Substitutions in a minibinder against the mouse mammary tumor virus protease

Target, the peptidase A2 domain of the viral Gag-Pro-Pol polyprotein: FLGLLDTGADKTCIAGRDWPANWPIHQTESSLQGLGMACGVARSSQPLRWQHEDKSGIIHPFVIPTLPFTLWGRDI

Starting binder: SMRMLEFINHRLLRKYKMLKASGGSPRVISIALNLMERAVALIFKLYKGRSLSKSQRRELRNIRRRARIIAADVPDNPPVPGRFVIIKLID

This is the structural model for those sequences.
């Protein structure tokens, strides 16, 4: 997944165009005021493992249909 | 070319966030989104180790020109713009 690092976001937001169609999502009560989203923001149904070089971890990202590219958050 | 595209996208993203937070013009939001999508397409080409063609360099100049117009009011803050990075995700 190509995305912008160092965005100031606390949580990773995956662009809907980057999201695999067979990976489950669900709607949440969450909002993203920095993106002008009041509620009903989609999220990955399960936490995901991330890997980059010699580092790895777990994130539970939002999935944003209108986002032009993925935003890596502080959770990475 | 990569770093210039990263600067352009960073400025456009800041403008997009400002407009979304303030309830700004839907037309300007749409323009900012379009320019960011076009810039990311060029970034992805460069990540594949390809150089930009003549038409793609013209596209870069067009993106830069329009971004300067619509994001002219974005403050020049000292932070270094973020980098585009490929990270593997596993379900």
């Amino acid at each position: 997944f190509l995305g912008l690092l160092d965005t100031g976001a606390d949580k990773t937001c995956i662009a809907g165009r980057d999201w695999p169609a067979n990976w489950p999502i669900h709607q949440t009560e969450s909002s993203l005021q920095g993106l002008g989203m009041a509620c009903g923001v989609a999220r990955s149904s399960q936490p995901l493992r991330w890997q980059h070089e010699d580092k790895s971890g777990i994130i539970h990202p939002f999935v944003i249909p209108t986002l032009p590219f993925t935003l890596w958050g502080r959770d990475i | 070319s990569m770093r210039m595209l990263e600067f352009i996208n960073h400025r456009l993203l800041r403008k997009y966030k400002m407009l979304k937070a303030s309830g700004g013009s839907p037309r300007v939001i749409s323009i900012a989104l379009n320019l960011m999508e076009r810039a990311v397409a060029l970034i992805f080409k460069l990540y594949k180790g390809r150089s930009l063609s003549k038409s793609q360099r013209r596209e870069l100049r067009n993106i830069r020109r329009r971004a300067r117009i619509i994001a002219a009011d974005v403050p020049d803050n000292p932070p270094v713009p973020g980098r585009f990075v490929i990270i593997k995700l596993i379900d």

The binder's C-terminal strand pairs with the target backbone at F1, G3, R49 and Q51, laying side chains against the target's W23, W50 and W72. Two binder helices cover target L2, L35, P68 and F69.

Nothing here has been measured: all structures and binding effects are computed. Each trial is compared with the template, the best design so far.

Problem 1. Is K20M/I86E/I90N likely to make the starting binder stickier?

Solution. Yes, it is predicted to be stickier, and it becomes the template. Binder M20 rests on target L35 and G36, as the lysine did. E86 and N90 give up packing on target L2 and Q51 but keep their backbone hydrogen bonds, suggesting that these strand positions can be polar. Binder K17 also gains a salt bridge to target D6. No single substitution can be credited.

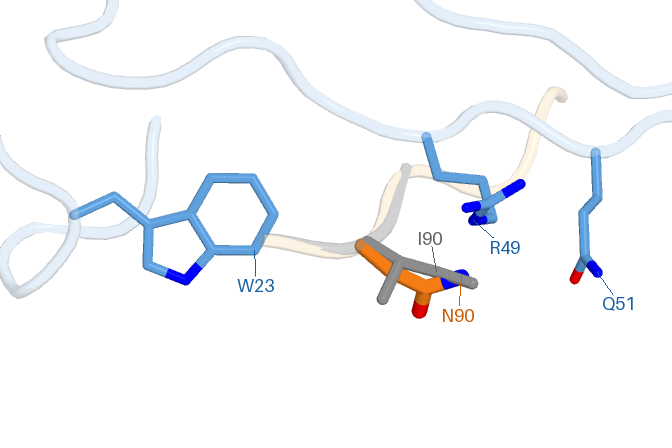
I90N beside target W23, R49 and Q51, with the old side chain gray, the new one orange and target residues blue. Only one of the repeated predictions is pictured each time, with dashes for its possible hydrogen bonds; only those that persist from model to model count as bonds in the text.

Problem 2. The budget covers only variants that improve binding. Does N9I/M36F qualify?

Solution. It doesn't; predicted binding falls sharply. Binder position 9 leaves target F69 and only grazes L4, while position 36 keeps target F69 but loses P68. Binder E37 and V40 also lose their packing on this loop, so the bulky, rigid phenylalanine may unseat the helix, though N9I could share the blame.

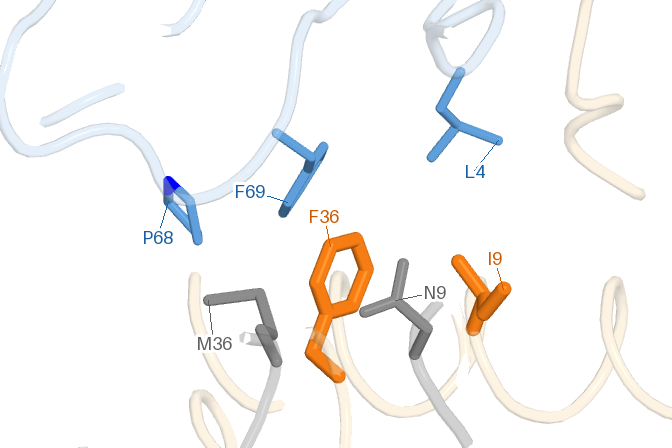
M36F and N9I with target L4, P68 and F69.

Problem 3. What effect does Y47R/D91N have on affinity?

Solution. No discernible effect is predicted, so the template stays. Binder R47 hardly reaches target L2, which the tyrosine lay against, while N91 adds target L48 to its contact with W23. Gains and losses may cancel.

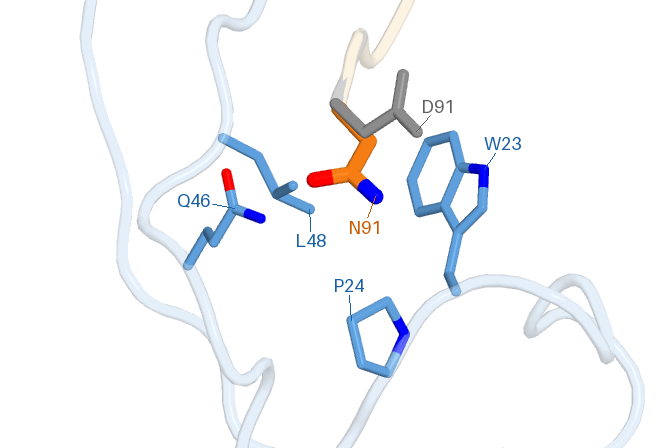
D91N with target W23, P24, Q46 and L48.

Problem 4. Would V40M/D91N outcompete the template?

Solution. Plausibly, by a slight predicted margin, and both substitutions carry forward. Binder M40 keeps valine's contact with target F69, N91 again reaches target L48, and binder L13 picks up target L71. The longer methionine may fill the helical interface better, but it is not tested alone.

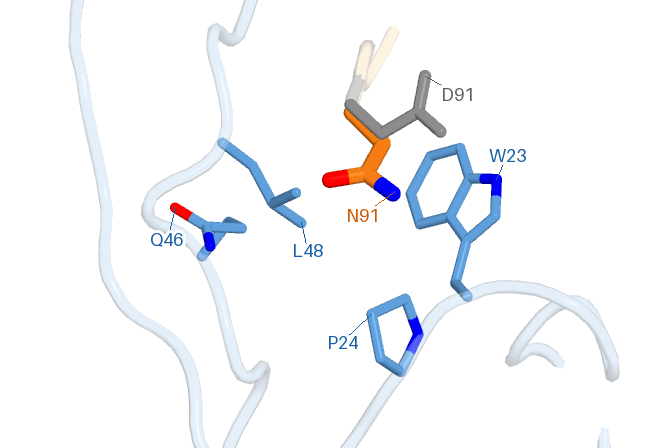
D91N near target W23, P24, Q46 and L48.

Problem 5. Which tag fits Y47I/N91S: better, worse or tie?

Solution. A predicted tie, leaving the template unchanged. Binder I47 meets target L2 as tyrosine did, so a ring seems optional there. The smaller S91 keeps target W23 and lets go of L48, with no evident net cost.

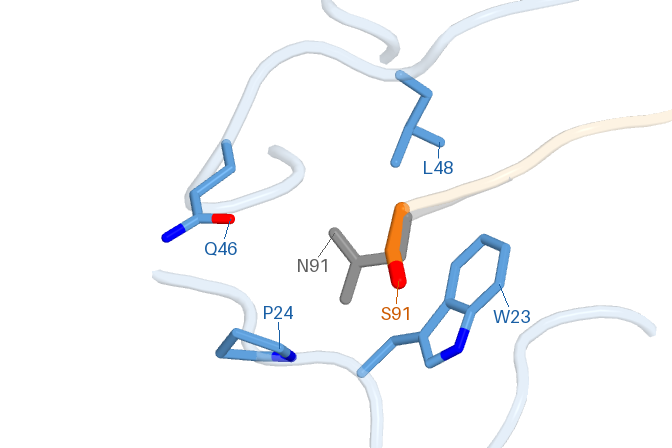
N91S with target W23, P24, Q46 and L48.

Problem 6. In what direction, if any, would M40F move binding?

Solution. Predicted binding stays put, and M40 remains. The ring touches target L2 as well as F69, but binder L13 loses its own contact with F69. Extra bulk appears to redistribute the packing without improving it.

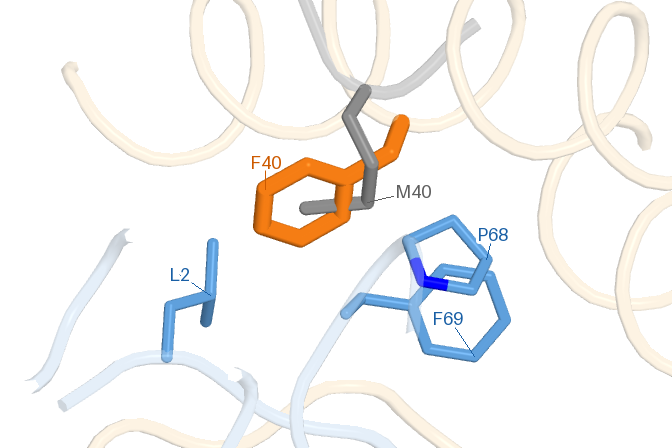
M40F with target L2, P68 and F69.

Problem 7. Is M36Y/I87Y likely to make the binder stickier?

Solution. No, it is predicted to be far less sticky and is dropped. In the template, binder M36 lies on target P68 and F69, and I87 nestles among target W50, H52, W72 and I76. The variant cannot be placed reliably, so there are no new contacts to read. Either site may be too tight for tyrosine and its polar hydroxyl.

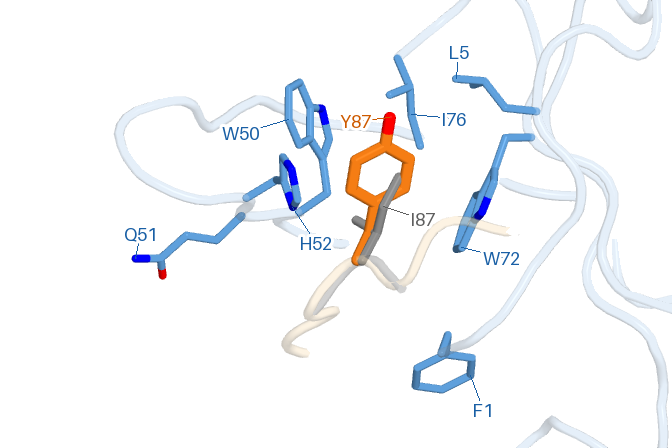
I87Y with target residues including W50, H52, W72 and I76.

Problem 8. Does E37S/K48S/V85M qualify for a budget reserved for improved binding?

Solution. It doesn't; computed binding is flat. Binder S37 replaces the salt bridge to target R17 with a hydrogen bond, and position 48 has no lasting contact either way. Binder M85 keeps valine's backbone bonds and its packing on target L5, and adds H52, without net benefit for the variant.

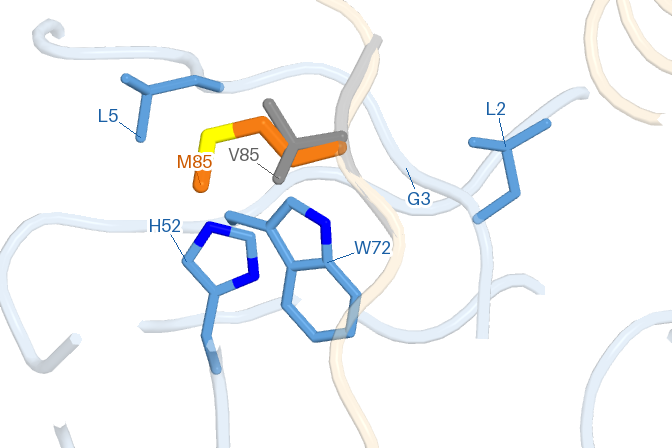
V85M with target L2, G3, L5, H52 and W72.

Problem 9. How does M20I affect affinity?

Solution. Predicted affinity increases slightly, and I20 joins the template. Methionine at this first-helix position lies against target L35 and G36, whereas the shorter, branched isoleucine only brushes them. The contacts do not explain the gain.

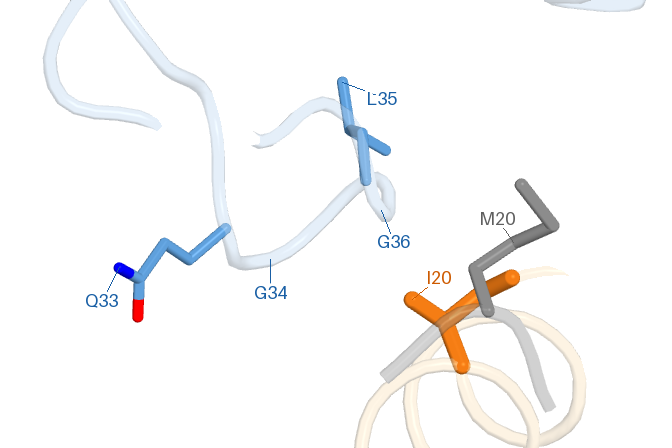
M20I with target Q33, G34, L35 and G36.

Problem 10. Would I43Y/N90T outcompete the template?

Solution. Yes, it is expected to, and it becomes the template. In the binder's second helix, I43 scarcely reaches target L2, but Y43 settles against it. Binder T90 keeps the backbone bond to target R49, and binder Y16 gains contact with target L35. Fuller cover of the target's L2 and threonine's preference for strands could both contribute.

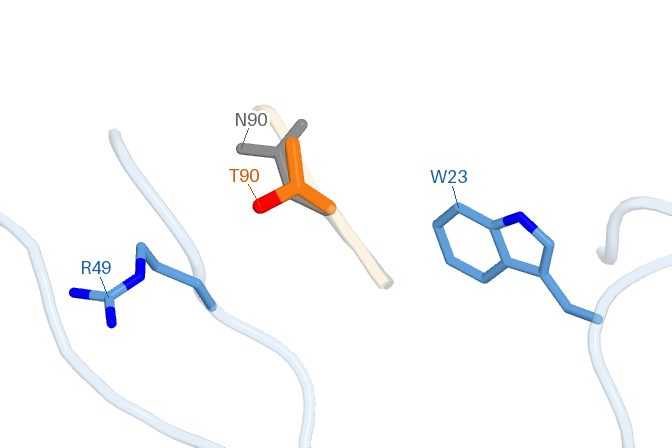
N90T with target W23 and R49.

Problem 11. Is V80T better, worse or a tie?

Solution. A tie in the prediction, so V80 stays. This binder loop residue shifts from target T7 to D6 on becoming threonine. The side chains are similar in size, and one contact seems as useful as the other.

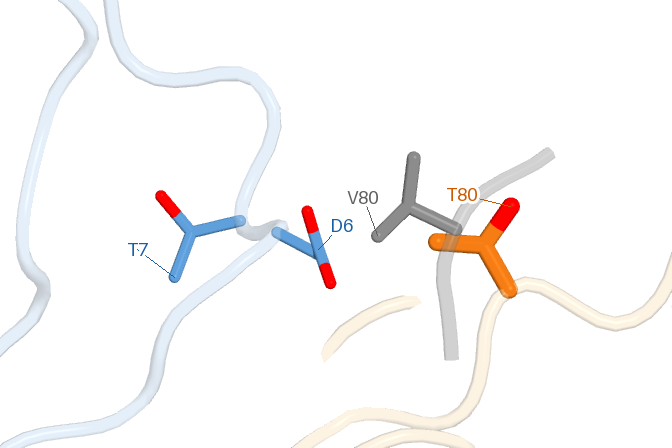
V80T with target D6 and T7.

Problem 12. Which way, if any, would F7Y/I20M/L89I move binding?

Solution. Neither way, as modelled, and the template holds. Binder position 7 makes no stable contact before or after, and M20 touches target L35 but not G36. Binder I89 keeps leucine's contacts with target F1, W23, W50 and W72 and adds L48, suggesting that this aromatic pocket accepts either isomer.

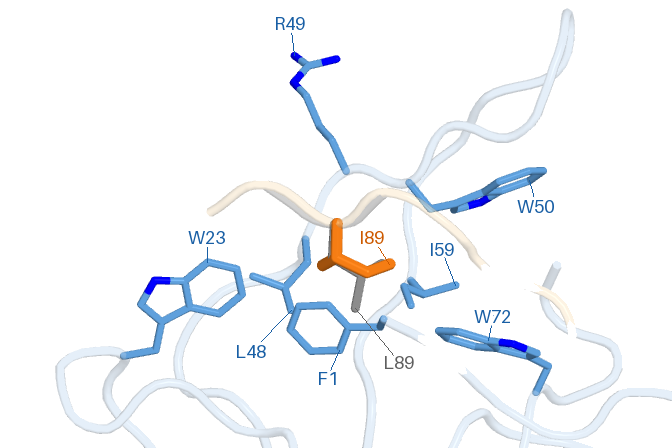
L89I with target residues including F1, W23, L48, W50 and W72.

Problem 13. Is E37S/I87M likely to give a stickier binder?

Solution. No, predicted binding is about unchanged, and neither substitution is kept. Binder S37 again trades the salt bridge with target R17 for a hydrogen bond. Binder M87 holds target W72 and I76 but loses W50 and H52. Its backbone bond to target F1 survives, and a flexible hydrophobic chain seems tolerable here.

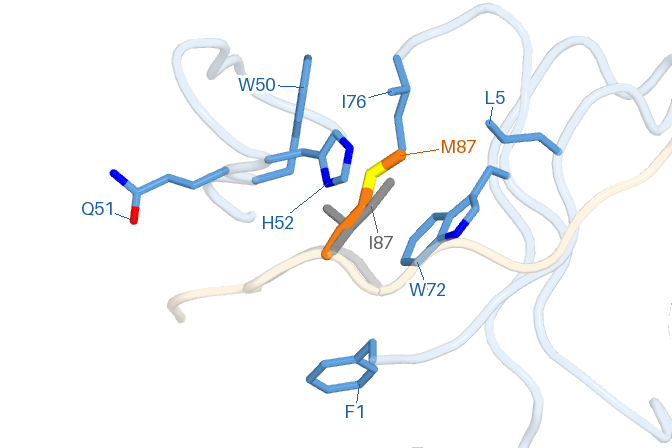
I87M with target residues including F1, W50, H52, W72 and I76.

Problem 14. If only improved binders are funded, does V80G/F84M/V85T qualify?

Solution. It qualifies; predicted binding goes up, and all three enter the template. Binder G80 gives up target T7 and only skims D6, but binder H10, P79 and G82 gain contacts with that aspartate, perhaps because glycine lets the loop resettle. Binder M84 keeps target L2, G3 and L4 while losing F69. Binder T85 loses target H52 but retains L5 and the backbone bonds to G3 and W72. This trial cannot apportion the gain.

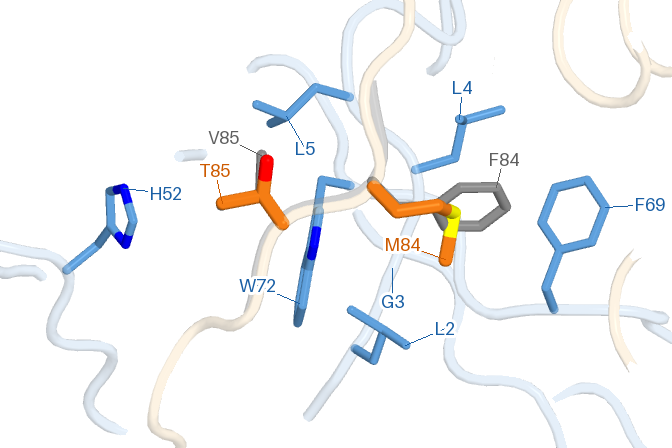
V85T and F84M with target residues including L2, L4, L5, H52 and F69.

Problem 15. What does T85V do to affinity?

Solution. Predicted affinity decreases, so T85 stays. Valine keeps the backbone bonds but leans on target H52 instead of L5, and binder H10 loses its hold on target L4 and D6. This lone reversal shows that threonine contributes in this template. Since the two side chains are nearly the same shape, the hydroxyl may favor a strand position that also suits the first helix.

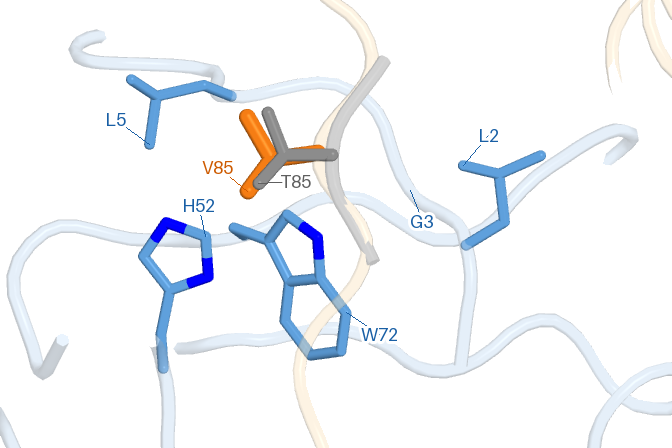
T85V with target L2, G3, L5, H52 and W72.

The best design comes from trial 14, with a confidently modelled interface and far better predicted binding than the start. It carries K20I/V40M/I43Y/V80G/F84M/V85T/I86E/I90T/D91N.

Final binder: SMRMLEFINHRLLRKYKMLIASGGSPRVISIALNLMERAMALYFKLYKGRSLSKSQRRELRNIRRRARIIAADVPDNPPGPGRMTEIKLTN

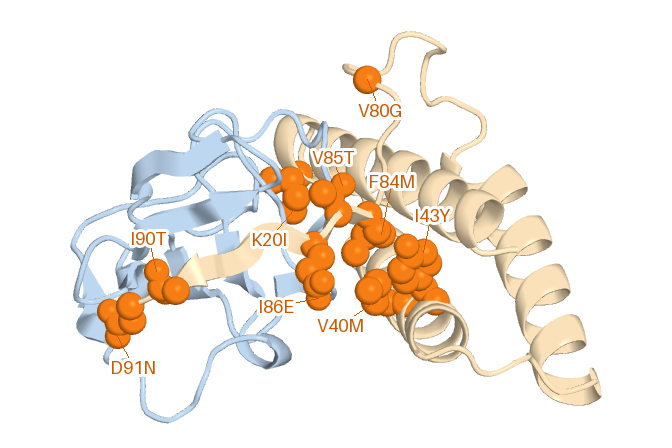
The final complex, with the target pale blue, the binder pale orange and side chains that differ from the start as orange spheres.

Against this target, the predictions favor a binder strand anchored by backbone hydrogen bonds from positions 85 to 90. Its positions 87 and 89 suit medium-sized hydrophobic side chains facing the target's tryptophans, while 86 and 90 can be polar. Threonine is preferred over valine at 85, at least alongside binder G80 and M84.

On the binder's helices, the favored design has methionines at 36 and 40 against target F69, tyrosine at 43 over target L2 and, by a small margin, isoleucine at 20 near target L35. Binder positions 37, 47 and 91 appear tolerant. The main thing to avoid is an aromatic ring at binder 36, which both sharply worse variants carry, although its partners N9I and I87Y remain suspects too.